Interviewer: What is the target, and where does the binder sit?

Designer: It is a bacterial CoA protein activase. The binder, a nanobody, is modelled against a mostly helical surface with a neighbouring strand. All structures and outcomes here come from computer predictions, not laboratory measurements.

Interviewer: The target sequence is: MTDKVFQESLQKIENSDPKDFPKIKKEILKRFSEIKFEKKEVPKVGLIGEIYTVCDPTVNFEIEKKLGNMGIEVHREMSLSYHLKKKIFFTDFFIQRKIKPYLESTVGGHGRDAIYEMLKYIKKGFDGIIHLLPAMCMPEVTVRPILEKLHLESGIPFLSISIDEEVAEAGVNTRIEAFVDVVKNYYKNKHLKK

The starting nanobody is: QVQLQESGGGLVQAGGSLRLSCAASGSISRAYYMGWYRQAPGKEREFVAAITSSGRTNYADSVKGRFTISRDNAKNTVYLQMNSLKPEDTAVYYCAVNPVTISGEDYWGQGTQVTVSS

The two are predicted to dock like this:
Amino acid sequence: MTDKVFQESLQKIENSDPKDFPKIKKEILKRFSEIKFEKKEVPKVGLIGEIYTVCDPTVNFEIEKKLGNMGIEVHREMSLSYHLKKKIFFTDFFIQRKIKPYLESTVGGHGRDAIYEMLKYIKKGFDGIIHLLPAMCMPEVTVRPILEKLHLESGIPFLSISIDEEVAEAGVNTRIEAFVDVVKNYYKNKHLKK
Amino acid sequence: QVQLQESGGGLVQAGGSLRLSCAASGSISRAYYMGWYRQAPGKEREFVAAITSSGRTNYADSVKGRFTISRDNAKNTVYLQMNSLKPEDTAVYYCAVNPVTISGEDYWGQGTQVTVSS
Repeated sequence: MTDKVFQESLQKIENSDPKDFPKIKKEILKRFSEIKFEKKEVPKVGLIGEIYTVCDPTVNFEIEKKLGNMGIEVHREMSLSYHLKKKIFFTDFFIQRKIKPYLESTVGGHGRDAIYEMLKYIKKGFDGIIHLLPAMCMPEVTVRPILEKLHLESGIPFLSISIDEEVAEAGVNTRIEAFVDVVKNYYKNKHLKK
Repeated sequence: QVQLQESGGGLVQAGGSLRLSCAASGSISRAYYMGWYRQAPGKEREFVAAITSSGRTNYADSVKGRFTISRDNAKNTVYLQMNSLKPEDTAVYYCAVNPVTISGEDYWGQGTQVTVSS
């Protein structure tokens, strides 16, 4: 349902005069608002890592769609949030002292974003974290041990995937599917405390 | 520590079949991910097949329809039934197991040689 509306909306934009984009935007937003859905309490997973790998569905094998189809609510930061965090990271360390216990030395700004985002998702009570990076991305490889420490301290399910190391989409899919099993077990155990 | 015991490799004629086994033991309550990779001489290790504890399977395109992965959750053992083998399937086959609590690090077996003669 949602996928069909999305594809039809893309086609409508491609076939339109740019002058009509404000009108087309309203029509598309209205069509999405008319989609009926069931309200469900579902596990929440944060998607963190290298911005192109996280945000580009061609690069990450449509991971958000796959997680959603398996009953997972997926969250990630947009580029505006990344830009704001990057500015704060480089210009005022006193404001960012909350992450200092986990990051004693400067890594690339992208690496600090992953730590901050994971801490945020842990605080919000998320049920899992997926860390995506291309192979040979030194900032993300460098912060992986810190993210692992956060996982061990909080108990939140954590999966780190180097996309280029998983040469086939099928291998990546299986790791994601296995991780969803872990997340669902974690979620159930958390909600059995009645 | 997790220990992996692979078996079932060997020499086979083209068109033949082999069944690989990999048993995981040690400090592991359940392996949520079990899979097979292979590495031919001079090539990078490549994905072959994998299965989750819930039974979902995925295959590389080069082996779909010929290979079948299965598992016994009680024994933490994964199997790879390889049918209609081709010389191109010649490689060292590695078992990989992930207990899923972890930052992406797999436990790997020592590998078993599969050689398909033409």

How do we follow the changes?

Designer: Numbering is sequential along each chain, not by an antibody scheme. Every substitution is in the binder, whose recognition loops are CDR1, CDR2 and CDR3. Each trial modifies the best design so far, the template, and is compared with it.

Interviewer: What happens with Y32->T, N58->D and G104->K?

Designer: The variant ranks far worse. In the template, binder Y32 rests on target V182, N58 in CDR2 hydrogen-bonds to target T174 and E177, and G104 grazes target R175. The variant has no reliable placement, but charge repulsion is plausible: aspartate would face E177, and lysine R175.

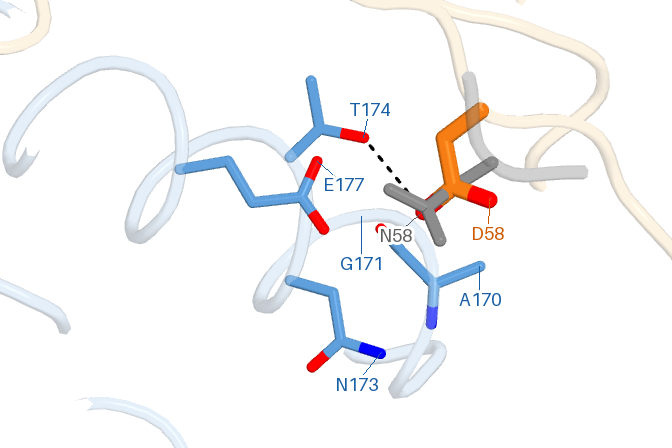
N58->D beside target A170, T174 and E177, with the old side chain gray, the new one orange and target residues blue. Dashes in these pictures mark polar contacts in a single prediction; some don't hold up in repeat predictions, and the text doesn't count them.

Interviewer: And Y33->Q, N58->H and V100->I?

Designer: They are predicted to weaken binding greatly. Binder Y33 in CDR1 lies against target T174 and R175, while V100 in CDR3 meets the target's hydrophobic A178, F179 and V182. The new contacts are uncertain, though losing the aromatic ring and N58's amide could both matter.

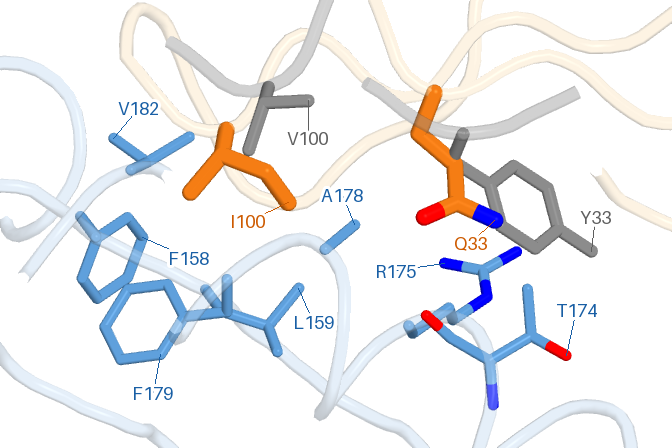
V100->I and Y33->Q near target T174, R175, A178, F179 and V182.

Interviewer: What about Y33->D with N58->Y?

Designer: That ranks far worse, with no dependable pose. Aspartate offers little of Y33's packing surface, and a bulky tyrosine probably cannot reproduce N58's short reach to target T174 and E177.

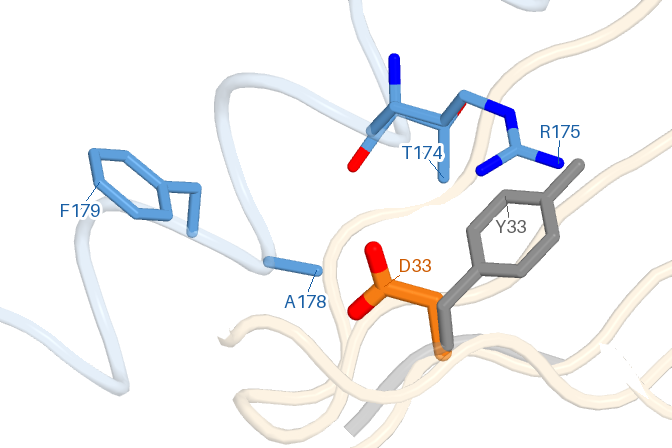
Y33->D, overlaid on the template's pose, near target T174, R175 and A178.

Interviewer: How do T52->S, S53->H and N58->M fare?

Designer: Predicted binding is much weaker. In the template's CDR2, T52 leans on target E177 and A178, and S53 brushes target D181. The variant cannot be placed with confidence. Serine drops a packing methyl and methionine lacks N58's hydrogen-bonding amide, so either might contribute.

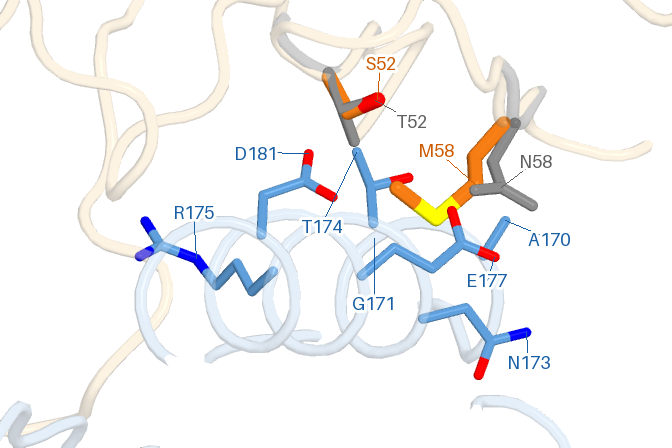
N58->M and T52->S, overlaid on the template's pose, near target T174, E177 and D181.

Interviewer: What of A50->M and D106->Y?

Designer: The pair ranks far worse. Binder A50 sits against target T174, and D106 in CDR3 forms a salt bridge with target R175. The new arrangement is unresolved, but methionine may crowd a tight spot, and tyrosine lacks the charge to pair with arginine.

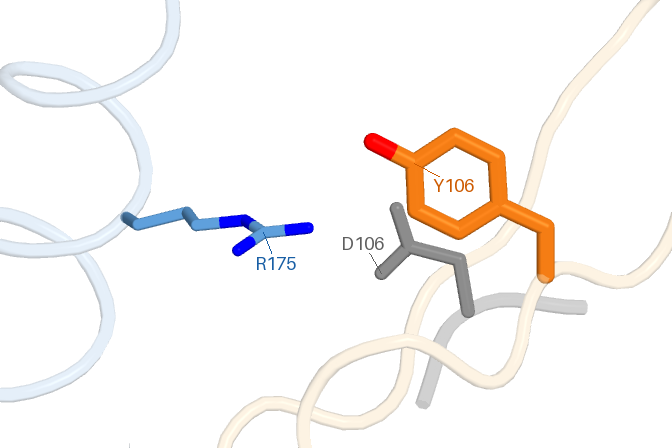
D106->Y beside target R175.

Interviewer: And N98->G, T101->S and S103->G, all in CDR3?

Designer: This trial ranks better and becomes the template. Position 98 loses a faint contact with target R175. Residue 101 trades a backbone hydrogen bond to target H151 for packing against it, and 103 gives up its hydrogen bond to target E148. Binder E44 also nears the like-charged target E166. These contacts do not explain the gain; perhaps smaller residues let the loop settle more easily.

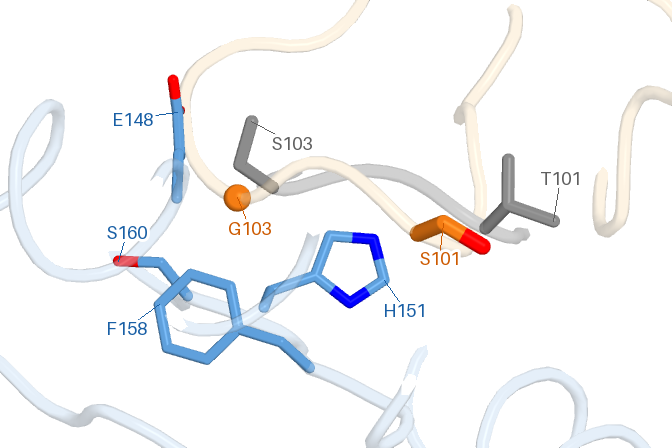
S103->G and T101->S near target E148, H151, F158 and S160.

Interviewer: From there, what do T52->Q, N58->H and S101->Q do?

Designer: They are predicted to weaken binding sharply, leaving no trustworthy pose. The glutamines may be too long where T52 meets target E177 and A178 and S101 meets target H151. Histidine may also disrupt N58's hydrogen bonds.

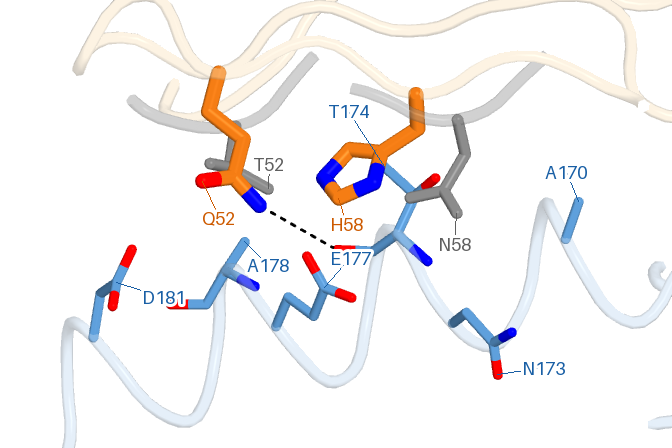
T52->Q and N58->H near target T174, E177, A178 and D181.

Interviewer: How about Y33->D, I102->A and G103->Q?

Designer: The result ranks far worse. In this template, Y33 both packs against and hydrogen-bonds to target R175, while I102 rests on target E148 and G103 skims it. The variant's contacts are unclear. Aspartate might seem suited to arginine, but both it and alanine remove packing surface.

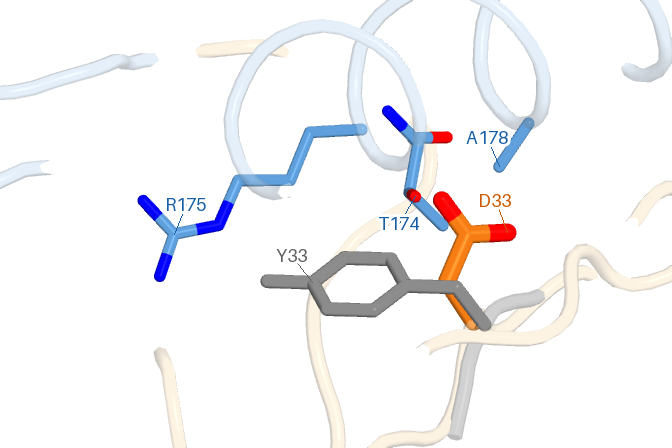
Y33->D, overlaid on the template's pose, beside target T174, R175 and A178.

Interviewer: And Y33->I with V100->T?

Designer: That ranks worse. Binder I33 still lies against target T174, R175 and A178, but loses the hydrogen bond to R175. T100 leaves target V182 and only grazes target F158. Threonine resembles valine in shape, so its polarity may be the difficulty, though the two substitutions are not separated.

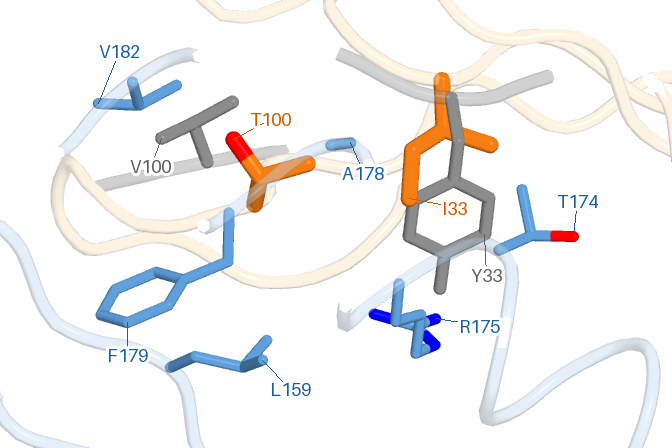
Y33->I and V100->T near target T174, R175, A178 and V182.

Interviewer: What comes of N58->H, S101->Q and G103->Y?

Designer: Binding is predicted to weaken greatly, and the placement is uncertain. N58's hydrogen bonds to target T174 and E177 are again at stake, while larger CDR3 residues might crowd target H151 and E148.

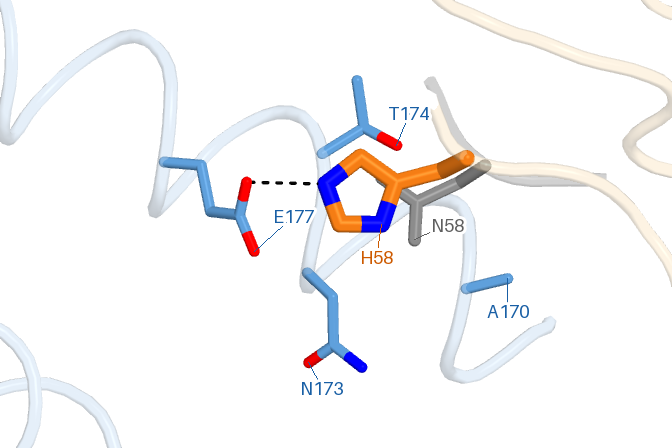
N58->H beside target A170, N173, T174 and E177.

Interviewer: What about Y32->L, Y33->V and E105->D?

Designer: They rank worse, without a reliable pose. Binder E105 has no stable target contact to lose, so suspicion falls on removing the CDR1 rings, Y32 from target V182 and Y33 from target T174, R175 and A178.

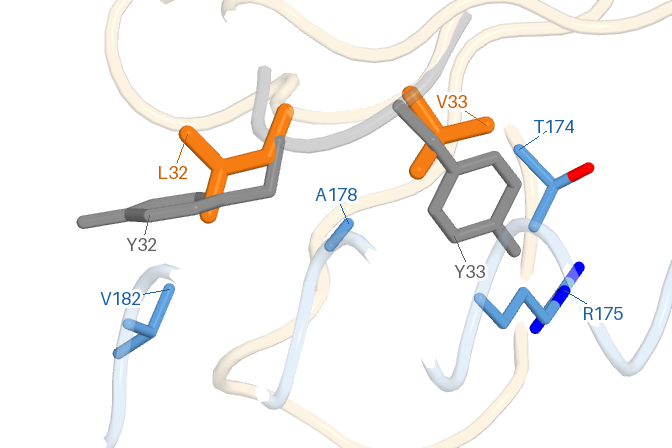
Y33->V and Y32->L near target T174, R175, A178 and V182.

Interviewer: And S54->Q, S101->I and D106->T?

Designer: This set is predicted to weaken binding. In the template, S54 hydrogen-bonds to target D181, S101 touches target H151 and D106 pairs with target R175. The new contacts cannot be read, but the lost charge or added bulk could be responsible.

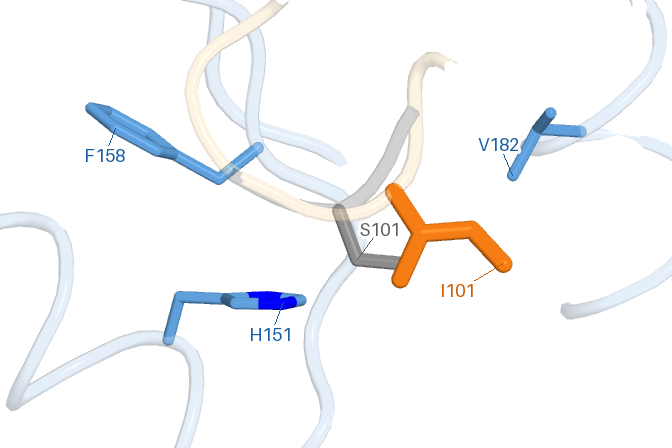
S101->I near target H151, F158 and V182.

Interviewer: How do S54->R, R56->Y and D106->Q compare?

Designer: They rank far worse, with no settled placement. Arginine could in principle pair with target D181, but may be too long for S54's spot. The trial also replaces binder R56, which lies along target E177, and removes the charge facing target R175.

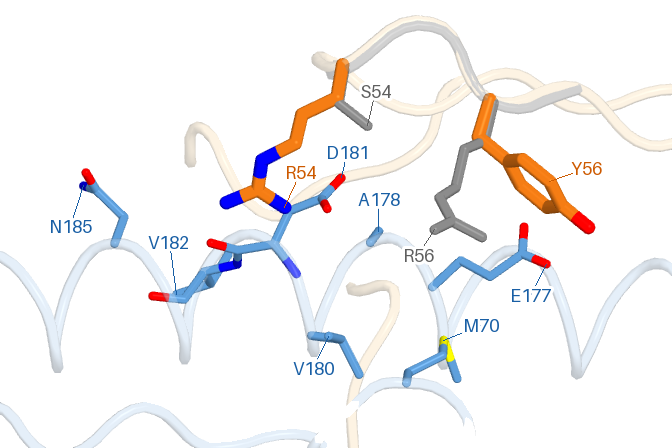
R56->Y and S54->R, overlaid on the template's pose, near target M70, E177 and D181.

Interviewer: What happens with R30->I, S53->W and I102->P?

Designer: They are predicted to strengthen binding, and all enter the template. Binder positions 30 and 53 previously lack steady contacts. Now I30 rests on target D181 and N185, and W53 hydrogen-bonds through its backbone to D181, with which binder T52 and the S54 backbone also gain hydrogen bonds. P102 keeps target E148 and adds F158 and S160. Binder R56 reaches target M70, although Y32 leaves target V182. CDR2 gathering around the carboxylate may help, as may proline stiffening CDR3, but no substitution can take sole credit.

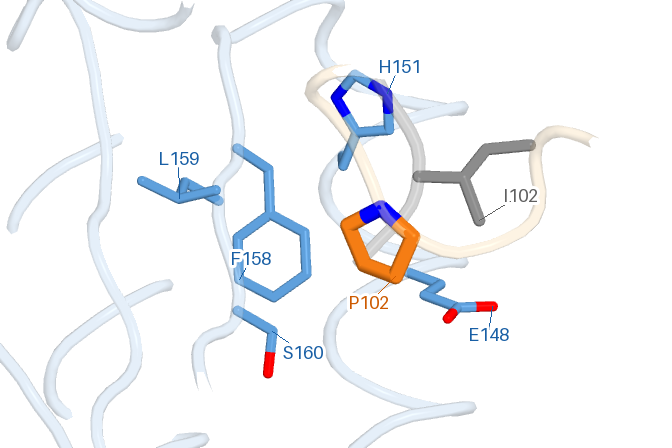
I102->P near target E148, H151, F158 and S160.

Interviewer: And G98->L with S101->T?

Designer: The pair ranks better and is carried forward. Like the glycine, L98 has no lasting target contact. Restoring threonine at 101 exchanges a hydrogen bond to target F158's backbone for light contact with target H151 and F158. The contacts leave the gain unexplained; an effect on loop shape is possible.

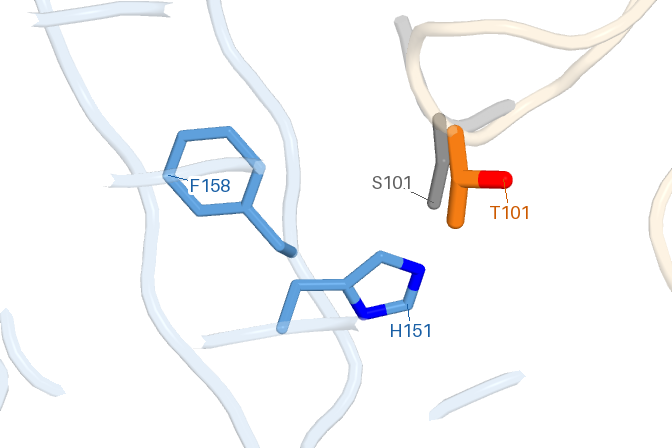
S101->T beside target H151 and F158.

Interviewer: What do I30->Y, V100->M and P102->K give?

Designer: A design that ranks worse, despite new contacts. Y30 adds target V182, and M100 keeps its hydrophobic packing while gaining a backbone hydrogen bond to target R175. K102 forms a salt bridge with target E165 but abandons E148 and F158, and binder Y33 loses target A178. The lost packing and proline rigidity may outweigh the additions.

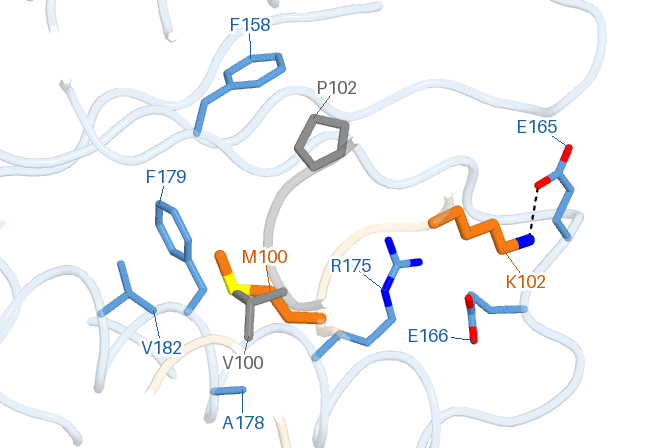
V100->M and P102->K near target F158, E165, R175 and F179.

Interviewer: How about R56->Q and V100->P?

Designer: Predicted binding weakens greatly. Q56 keeps target E177 but loses M70, and P100 keeps target A178 and F179 but loses V182. The nanobody shifts, taking I30 off target D181 and P102 off target E148. Proline may distort the loop here, and glutamine may lack arginine's reach.

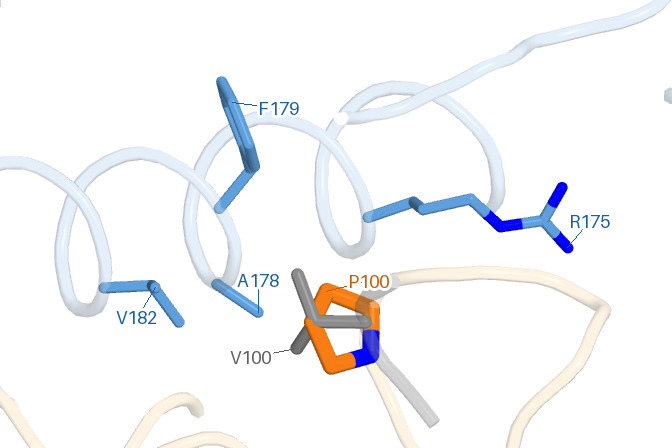
V100->P near target R175, A178, F179 and V182.

Interviewer: And A31->G, T57->A and P99->A?

Designer: The ranking is essentially unchanged, so the template stays. Binder position 31 just brushes target V182 either way, and 57 and 99 have no steady contact before or after, which probably explains the tolerance.

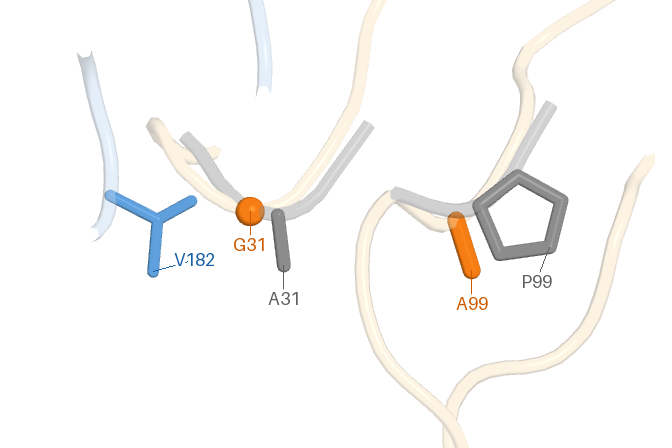
A31->G and P99->A with target V182.

Interviewer: Which design is best overall?

Designer: The one carrying R30->I, S53->W, N98->L, I102->P and S103->G, with T101 restored. It ranks far better than the start, and its interface is confidently predicted.

Its sequence is: QVQLQESGGGLVQAGGSLRLSCAASGSISIAYYMGWYRQAPGKEREFVAAITWSGRTNYADSVKGRFTISRDNAKNTVYLQMNSLKPEDTAVYYCAVLPVTPGGEDYWGQGTQVTVSS

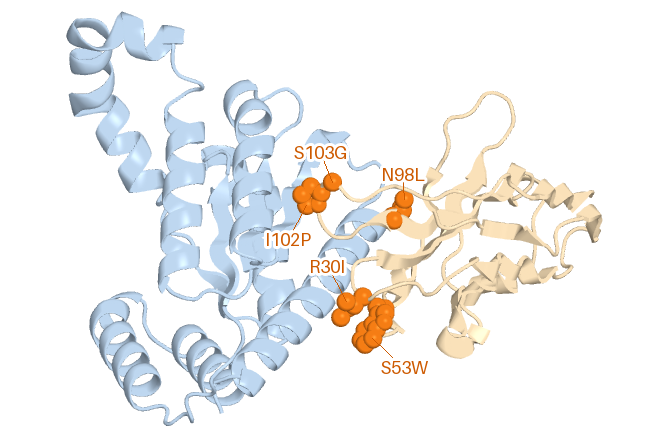
The final complex, with the target pale blue, the binder pale orange and side chains that differ from the start as orange spheres.

Interviewer: So what does this target want from a binder?

Designer: The predictions favor a close fit along the target helix from A170 to N185. On the polar side, that means binder N58's amide at target T174 and E177, and small hydroxyl residues, T52 and S54, at target D181. For packing, they favor binder I30 at target D181 and N185, aromatic Y33 over T174, R175 and A178, small A50 at T174, and long R56 reaching M70. In CDR3, compact, nonpolar V100 suits target A178, F179 and V182, and P102 suits target E148 and F158.

They argue against replacing binder Y33, N58 or V100, or enlarging 50, 52 or 54. Keeping D106 also looks prudent, although its salt bridge is not among the final design's main contacts. Since substitutions always come in groups, each of these preferences is an inference, and real binding remains unknown.